Client: The target is the ribosomal processing cysteine protease Prp from Lactobacillales, possibly one domain of it, and the binder is a nanobody. Both are numbered sequentially along the chains shown.
Target: MIQVTVHKKNQRIVSFEMTGHANYSEHGSDIVCAGVSALAITTVNSIEKLAGYQPFVEVDEVEGGYLYMEVVEDLTKEQELTTQILLNSLLLGLEDIQSEYQDFLAVTVA
Starting binder: QVQLQESGGGLVQPGGSLRLSCAASGTDVSKNVMGWYRQAPGKERELVASIVRLGFERYAESVEGRFTISRDNVKNTLYLQMNSLKPEDTAMYYCRDFRDKSWGQGTQVTVSS

Modelled complex:
């Protein structure tokens, strides 16, 4: 099961953390893992290209994958708006995947 | 160069407690994602606990409620407080800085009656 935690402060998404335990024998886990990874990577790249800054990102691929992204401080109003649109788009996409694949993805907003 | 030195392991009876320490140099434990892994004989290494830069903590289901990850930014040290230890917790425990792919020597925890 892939677990995603999205952290908010004052209605603002400040980070997301993804941990995945891929079970190669489970049907459907590969599709969910690919979809979640594509959304996460696209979101990080879109913040870089469209909001114009590099967010803090940590990746650890030792066991089952790990991705953590965190916004940075001192964003302009335009950077903040773009960042939050992209992060909320990510959350909506993850919630849609969870609704179809609830045995393979858990999304928590904290 | 990142260097991580684990300590605090030992032999303990079931129900006992241990506190592991990870002294870090070449990295700042407050500015990276840090974690503890463990590896039992014949098993793969597994993530036990992590703490992100903003202070959010995550735990493996098998240790939640019993283990607590923390850090001391002044001493540049990561901790794992292990309470209510079970024989299943017997493993080599490793500290990890997720930006650096290196592993330390680990510290052995053995829970046996």
């Amino acid at each position: 099961m892939i677990q995603v935690t999205v952290h908010k402060k004052n209605q603002r998404i400040v980070s997301f953390e993804m941990t995945g335990h891929a079970n190669y024998s489970e049907h459907g886990s590969d599709i969910v893992c690919a979809g979640v990874s594509a959304l996460a990577i696209t979101t990080v790249n879109s913040i870089e290209k469209l909001a114009g800054y590099q967010p803090f990102v940590e990746v650890d691929e030792v066991e089952g994958g790990y991705l953590y992204m965190e916004v940075v401080e001192d964003l302009t109003k335009e950077q903040e708006l773009t960042t939050q649109i992209l992060l909320n788009s990510l959350l909506l996409g993850l919630e849609d995947i969870q609704s179809e694949y609830q045995d393979f993805l858990a999304v928590t907003v904290a | 160069q990142v260097q991580l030195q684990e300590s605090g392991g030992g032999l303990v009876q079931p129900g006992g407690s241990l506190r592991l320490s990870c002294a870090a140099s070449g990295t700042d434990v407050s500015k990276n994602v840090m974690g503890w892994y463990r590896q039992a004989p014949g098993k793969e290494r597994e993530l036990v606990a992590s703490i992100v830069r903003l202070g959010f903590e995550r735990y493996a289901e098998s240790v939640e409620g019993r283990f607590t990850i923390s850090r001391d930014n002044v001493k540049n040290t990561l901790y794992l407080q292990m309470n209510s230890l079970k024989p299943e917790d017997t493993a080599m425990y490793y500290c990890r800085d997720f930006r650096d792919k290196s592993w330390g020597q680990g510290t052995q925890v053995t829970v046996s009656s």

Consultant: Nothing here is measured in a lab: the structures are computed, and each effect is called from how a structure prediction model rates the interface.

Client: The starting design is the first reference, meaning the best design so far. Trial 1 makes two substitutions in CDR2, S50→E and R58→M. What happens?

Consultant: The pair is expected to reduce affinity, so the reference stays. In the reference, binder R58 forms a salt bridge with target E17 and hydrogen bonds to target Q3, T5 and T19, while binder S50 only grazes E17. The variant has no reliably placed interface, so its new contacts can't be read. M58 can't form a salt bridge, but the pair doesn't show whether that loss or the new acid at 50 matters more.

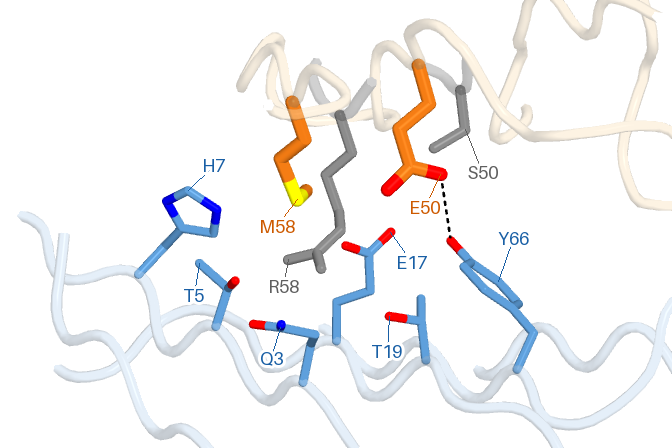
Close-up of R58→M and S50→E near target residues Q3, T5, E17 and T19, with the old side chains gray, the new ones orange and the target's residues blue. Each close-up shows one of several predicted models, with close polar atoms joined by dashes; only those that persist from model to model count as bonds in the text.

Client: Trial 2 stays in CDR2, with R53→S and F56→N together. What is the effect?

Consultant: The modelled interface deteriorates, and the reference is kept. Binder R53 packs against target F56 and pairs its positive charge with target E70; binder F56 rests on target H7. Serine has no charge to offer E70, and asparagine is smaller and more polar than phenylalanine, which probably weakens both contacts. The model doesn't settle on a pose that would show what replaces them.

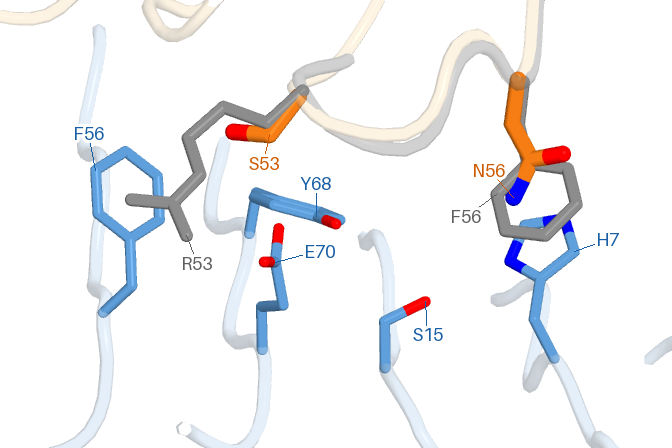
Close-up of F56→N and R53→S, with the variant laid onto the earlier design's pose, near target residues H7, F56, Y68 and E70.

Client: Trial 3 moves to CDR1: N32→G and V33→A. How does this pair compare with the reference?

Consultant: It is predicted to be damaging, and the reference is unchanged. Binder V33 packs on target E58, Y66 and Y68, whereas binder N32 has only marginal contact with E58. Alanine is smaller than valine and likely covers less of the two tyrosines. The variant's own contacts are too uncertain to confirm this, and N32→G can't be ruled out as a contributor.

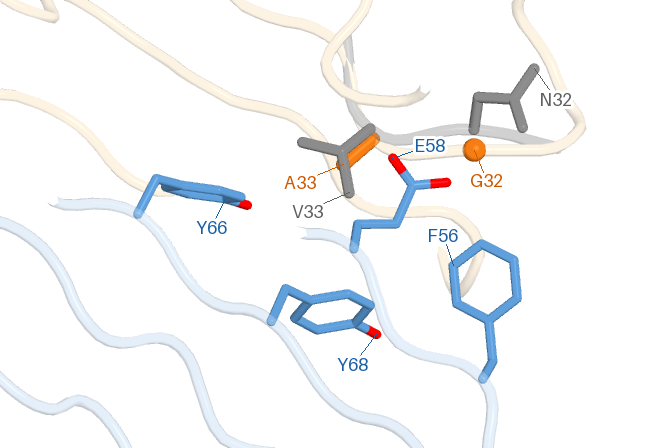
Close-up of V33→A and N32→G near target residues F56, E58, Y66 and Y68.

Client: Trial 4 combines L54→F in CDR2 with D97→E in CDR3. Does the reference change?

Consultant: No, the modelled interaction gets weaker. Binder L54 sits against target V14 and E70, while binder D97 has no steady contact with the target. Phenylalanine is also apolar but bulkier than leucine, so it may not fit the same space. That is only an inference, since the variant's interface is not confidently modelled.

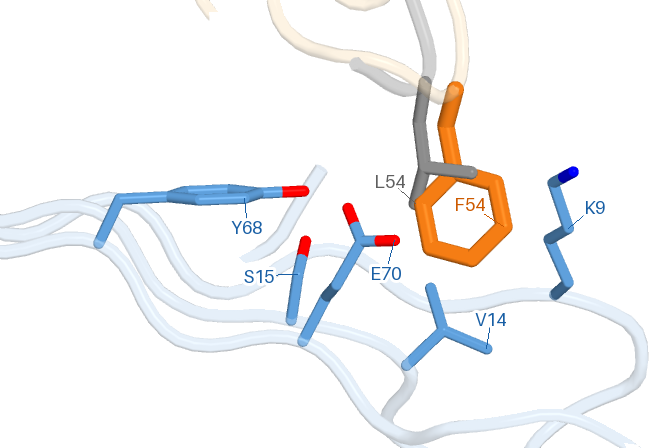
Close-up of L54→F near target residues V14, S15, Y68 and E70.

Client: Trial 5 has V52→P in CDR2 and F98→M in CDR3. What is the outcome?

Consultant: This pair is expected to reduce affinity, and the reference stays in place. Binder V52 packs on target Y68, and binder F98 packs on target D60 and Y66. Methionine keeps some apolar bulk but gives up the aromatic ring, which may cost contact with Y66. The proline could matter just as much; with no dependable pose for the variant, the two can't be separated.

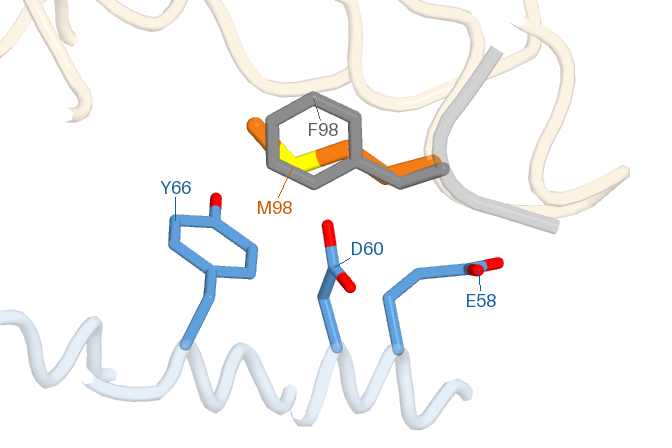
Close-up of F98→M near target residues E58, D60 and Y66.

Client: Trial 6 returns to R58→M, this time with V52→T, both in CDR2. What does the model say?

Consultant: The modelled interface improves, and both substitutions carry forward into a new reference. Binder T52 still packs on target Y68. Binder M58 still packs on target E17 and T19, but the salt bridge to E17 and the hydrogen bonds to Q3, T5 and T19 are gone. Elsewhere, binder F56 gains contact with target K9, and binder R53 no longer packs on E70. These contacts don't explain the gain, which belongs to the pair: M58 also appears in trial 1, with the opposite result.

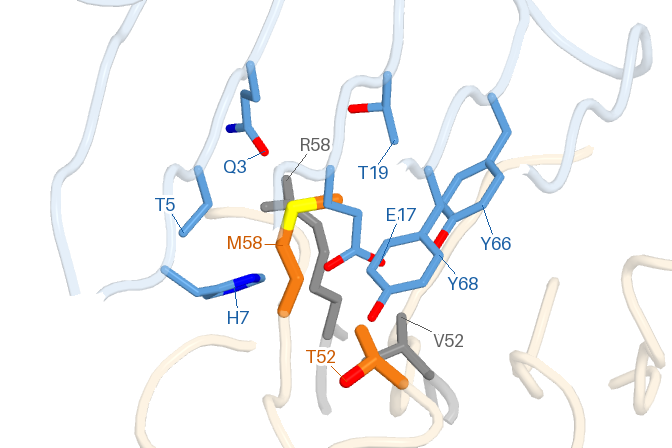
Close-up of R58→M and V52→T near target residues Q3, T5, E17, T19 and Y68.

Client: On that new reference, trial 7 makes three substitutions: V33→A in CDR1, with R53→K and L54→K in CDR2. How does it fare?

Consultant: It is predicted to be highly damaging, so the reference holds. Binder V33 packs on target Y66 and Y68, R53 packs on target F56 and forms a salt bridge with E70, and L54 packs on target V14 and E70. K53 keeps the positive charge, so charge loss is not the problem there. K54 puts a charged side chain where an apolar one meets V14, a plausible liability. The variant has no trustworthy pose, and the three effects remain tangled.

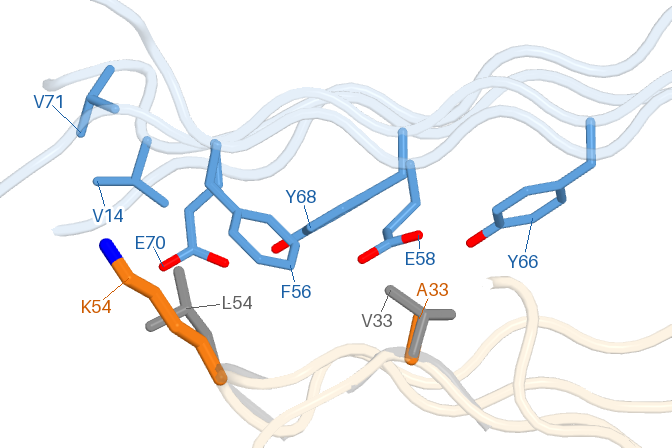
Close-up of V33→A and L54→K, with the variant laid onto the earlier design's pose, near target residues V14, Y66, Y68 and E70.

Client: Trial 8 changes three CDR3 residues at once: R96→P, F98→Y and R99→A. What follows?

Consultant: The modelled interaction gets much weaker, and the reference remains. Binder R96 forms a salt bridge with target D60, F98 packs on target Y66, and R99 packs on target E58. Proline and alanine remove two positive charges that lie near acidic target residues, which is the likeliest loss. Y98 at least keeps an aromatic ring. No reliable contacts are available for the variant, so no single substitution can be blamed.

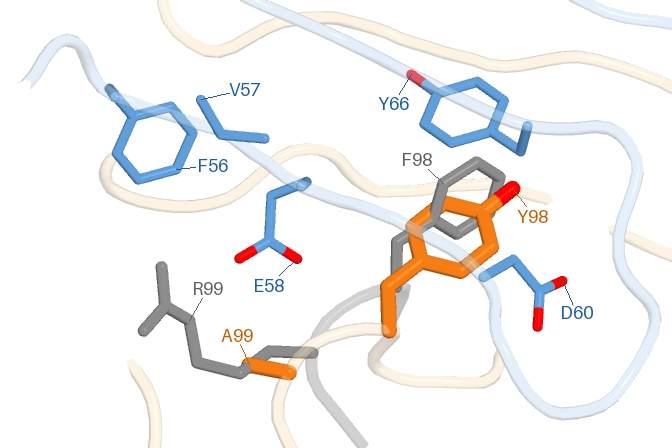
Close-up of F98→Y and R99→A near target residues F56, E58, D60 and Y66.

Client: Trial 9 is in CDR1, with K31→R and V33→I. Better, worse or the same?

Consultant: The pair is expected to enhance affinity, and both substitutions join the reference. Binder I33 packs on target E58 as well as Y66 and Y68, where V33 reaches only the tyrosines. Isoleucine's larger apolar side chain may cover more of this patch. Residue 31 has no steady target contact before or after, and binder L47 loses its packing on Y66, so the gain is not fully explained.

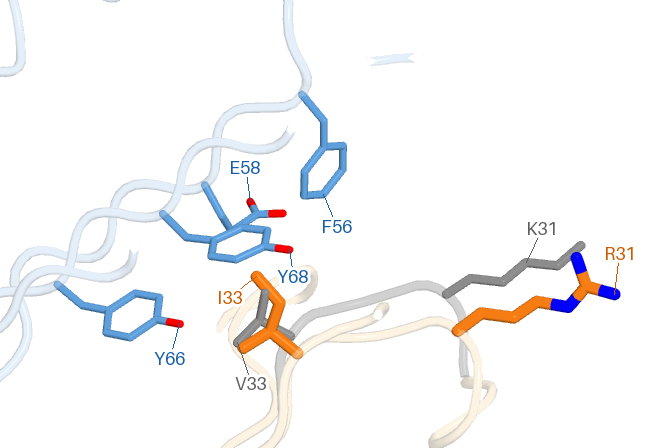
Close-up of V33→I and K31→R near target residues F56, E58, Y66 and Y68.

Client: Trial 10 puts valine back at 52, T52→V in CDR2, alongside R96→K in CDR3. What is the verdict?

Consultant: The modelled interface deteriorates, and T52 and R96 stay in the reference. Yet the main contacts survive: binder V52 still packs on target Y68, and K96 still forms a salt bridge with target D60. The one listed loss is binder F98's packing on D60. That is thin evidence, and the contacts don't really account for the result.

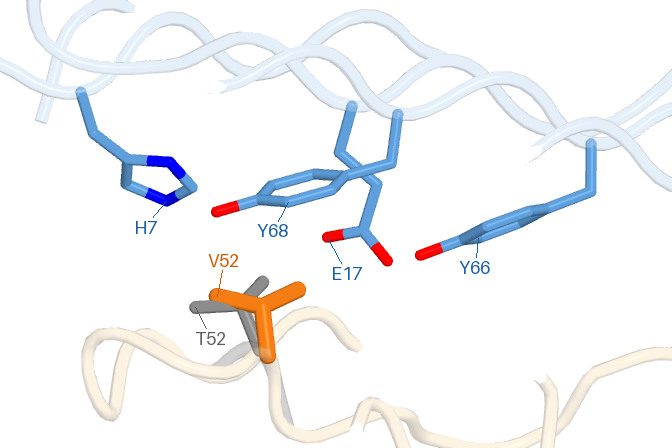
Close-up of T52→V near target residues H7, E17, Y66 and Y68.

Client: Trial 11 tries T52→R in CDR2 with R99→W in CDR3. What is the effect?

Consultant: A large loss of affinity is expected, and the reference is unchanged. Binder T52 is a small residue packed on target Y68, and binder R99 packs on target E58. Arginine is much larger than threonine and may crowd the contact with Y68, while tryptophan takes away the positive charge near E58. The model offers no confident arrangement for either new side chain.

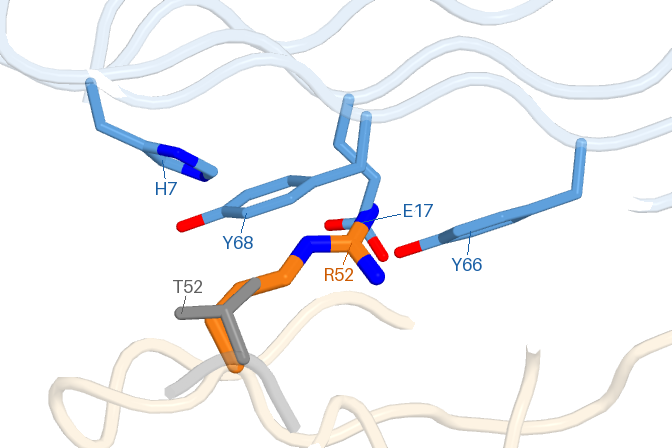
Close-up of T52→R, with the variant laid onto the earlier design's pose, near target residues H7, E17, Y66 and Y68.

Client: Trial 12 also changes position 52, with T52→Y, and adds K101→V in CDR3. How does the model rate it?

Consultant: As strongly damaging, so the reference stands. Binder K101 matters here: its side chain hydrogen-bonds to the backbone of target V59 and packs on target D60. Valine's side chain can't make that hydrogen bond and carries no charge to suit D60. Tyrosine is also far bulkier than the threonine that packs on Y68, and the unsettled interface leaves the two effects merged.

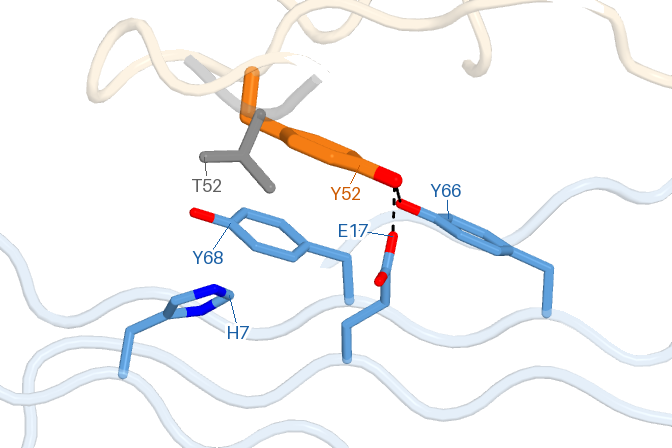
Close-up of T52→Y near target residues H7, E17, Y66 and Y68.

Client: Trial 13 has F56→T in CDR2, plus F98→K and R99→K in CDR3. What happens to the interface?

Consultant: The modelled interaction becomes far weaker, and none of the three is kept. Binder F56 packs on target H7, K9 and V14, F98 on target D60 and Y66, and R99 on target E58. The trial removes two aromatic side chains at once, probably giving up much of that packing. K99 keeps its positive charge, but its contribution can't be isolated, and the variant's contacts are not resolved.

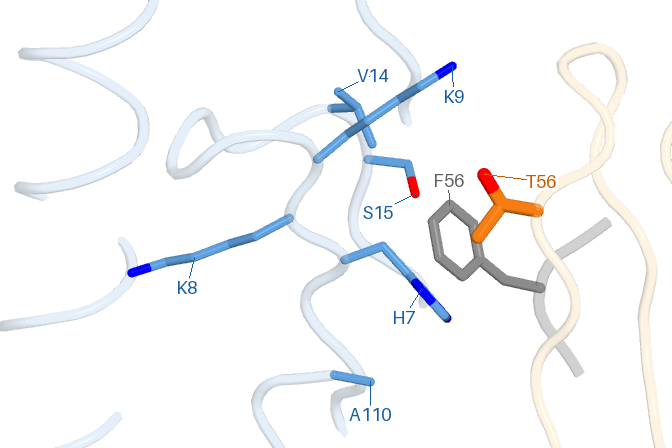
Close-up of F56→T near target residues H7, K9, V14 and S15.

Client: Trial 14 stays in CDR3, with R96→S and F98→I. Where does that lead?

Consultant: To a much poorer modelled interface, with the reference left as it is. Binder R96 forms a salt bridge with target D60, which an uncharged serine can't do. Binder F98 packs on D60 and Y66; isoleucine is apolar but lacks the ring. Losing the charge pair is a reasonable suspect, though the missing aromatic ring may contribute and no dependable pose separates them.

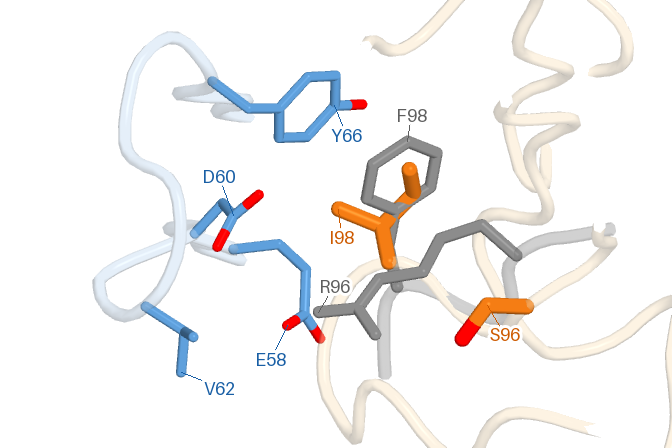
Close-up of F98→I and R96→S near target residues E58, D60, V62 and Y66.

Client: Trial 15 spans all three loops: I33→F in CDR1, M58→N in CDR2 and R99→K in CDR3. What is predicted?

Consultant: A severe drop in affinity, and the reference is retained. Binder I33 packs on target E58, Y66 and Y68, M58 on target E17 and T19, and R99 on E58. Asparagine is shorter and more polar than methionine, so it likely covers less of its neighbors. F33 is bulkier than isoleucine and K99 keeps the charge, but three simultaneous changes and an unclear pose prevent any ranking.

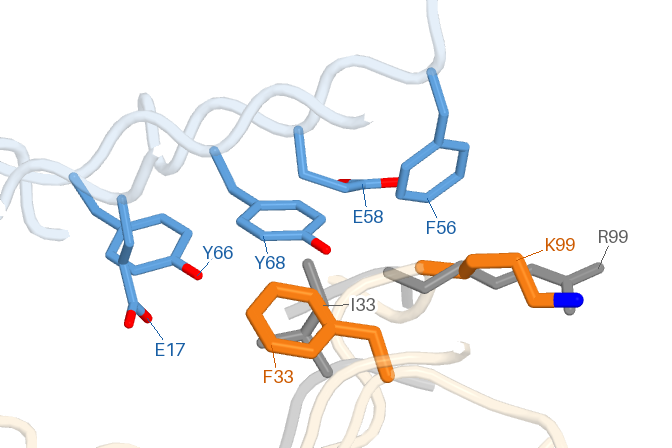
Close-up of I33→F and R99→K near target residues F56, E58, Y66 and Y68.

Client: Trial 16 makes two CDR2 substitutions, L54→G and M58→Y. Does either earn a place?

Consultant: Neither does; together they are predicted to be severely damaging. Binder L54 packs on target V14 and E70, and glycine has no side chain to do so, which probably opens a gap. Binder M58 packs on target E17 and T19, and whether Y58 could do the same is unknown, because the variant is not placed with confidence.

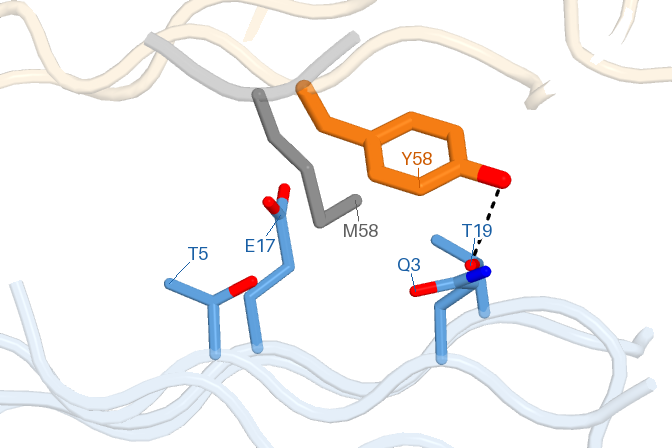
Close-up of M58→Y near target residues Q3, T5, E17 and T19.

Client: Trial 17 changes three CDR2 residues: T52→P, L54→Q and F56→Y. What is the result?

Consultant: The modelled interface deteriorates sharply, and the reference is untouched. Binder T52 packs on target Y68, L54 on target V14 and E70, and F56 on target H7, K9 and V14. Y56 keeps the ring and adds a hydroxyl, a modest change. Q54 swaps an apolar side chain for a polar one beside V14, which may hurt more, but P52 is an equally open suspect and the new contacts are unclear.

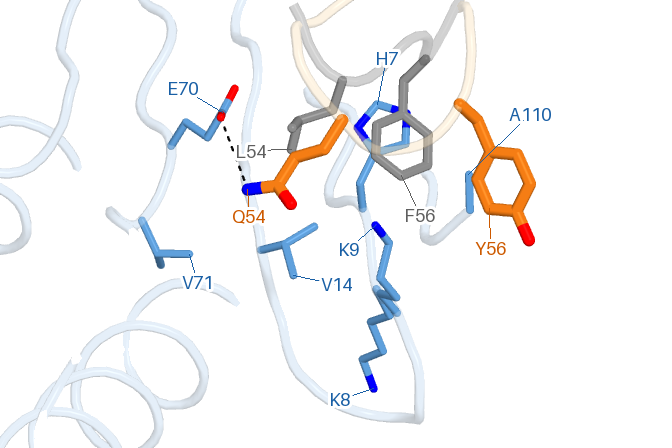
Close-up of L54→Q and F56→Y near target residues H7, K9, V14 and E70.

Client: Trial 18 pairs S50→Q with L54→H, again in CDR2. How does it compare?

Consultant: Far worse: a large loss of affinity is expected, and the reference persists. In the reference, binder S50 hydrogen-bonds to target E17, and L54 packs on target V14 and E70. Histidine is more polar than leucine and probably suits V14 less well. Glutamine could in principle still hydrogen-bond, but the model gives no firm pose to show whether it does.

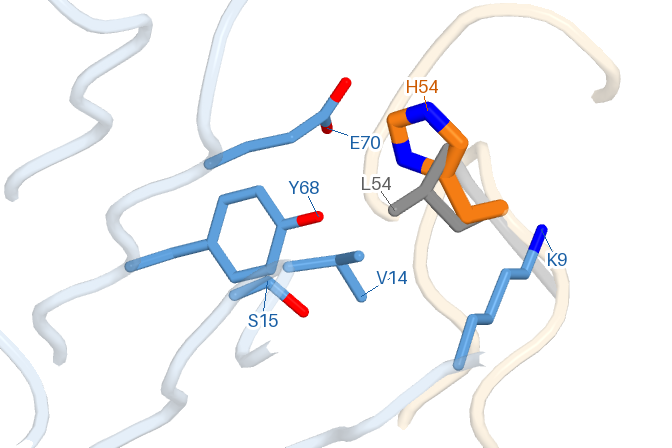
Close-up of L54→H, with the variant laid onto the earlier design's pose, near target residues V14, S15, Y68 and E70.

Client: Trial 19 combines I33→N in CDR1, S50→E in CDR2 and D100→S in CDR3. What does the model make of it?

Consultant: The combination is predicted to be advantageous, and all three substitutions enter the reference. Binder N33 gives up packing on target E58 but hydrogen-bonds to target Y66 and still packs on Y68. Binder E50 loses the hydrogen bond to target E17 and sits close to that like charge, yet it hydrogen-bonds to Y66 and packs on it. The new polar contacts with Y66 may outweigh the repulsion. Binder M58 also shifts, gaining target T5 and H7 and losing T19. Residue 100 has no steady target contact before or after, so its role is unknown.

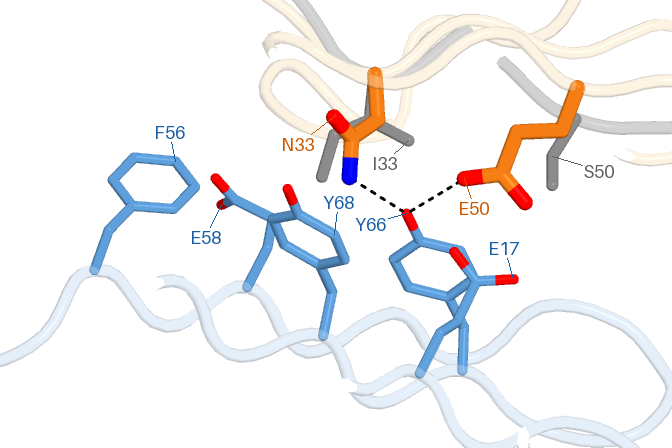
Close-up of I33→N and S50→E near target residues E17, E58, Y66 and Y68.

Client: Which design is the overall best, and how does it compare with the start?

Consultant: The reference after trial 19 is the best of the series. Its modelled interface is confident and much improved over the start, though actual binding is unknown. It carries K31→R, V33→N, S50→E, V52→T, R58→M and D100→S.
Final binder: QVQLQESGGGLVQPGGSLRLSCAASGTDVSRNNMGWYRQAPGKERELVAEITRLGFEMYAESVEGRFTISRDNVKNTLYLQMNSLKPEDTAMYYCRDFRSKSWGQGTQVTVSS

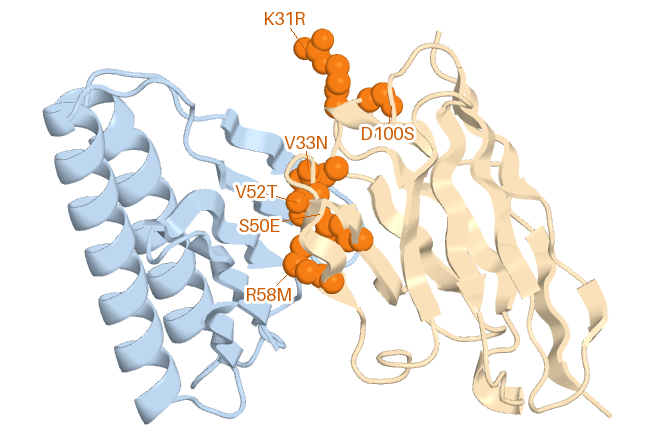
The whole final complex, with the target pale blue, the binder pale orange and the side chains that differ from the start shown as orange spheres.

Client: What does this target want from a binder?

Consultant: The predictions favor a binder that covers target Y66 and Y68 and places positive charges near the acidic residues around them. At position 33, asparagine or a branched apolar residue works in the favored designs; alanine and phenylalanine appear only in losing combinations. E50 is favored alongside N33 and M58, but not in trial 1 with V33 and M58, so its value seems to depend on context. Position 52, against Y68, favors small threonine, while proline, arginine and tyrosine all occur in losing sets.

Further along CDR2, the predictions favor keeping R53 for its salt bridge with target E70, L54 against V14 and E70, and F56 over H7, K9 and V14. Every replacement tried at these three positions belongs to a losing combination, including the close relatives R53→K, L54→F and F56→Y. At 58, methionine is favored in company with T52, while asparagine and tyrosine fare badly in their combinations.

In CDR3, the model favors R96 paired with target D60, F98 packed on D60 and Y66, R99 near E58, and K101 reaching the backbone of V59. Avoid dropping these positive charges or the aromatic ring; even lysine at 96 or 99 comes only in losing sets. Framework residues Y37 and W103 pack on target V62 and are never varied, so their importance is untested.

Since every trial changes at least two residues, these are preferences for combinations, not proven effects of single residues. Changing one position at a time, starting with 33, 50 and 58, would show which ones the predictions truly depend on.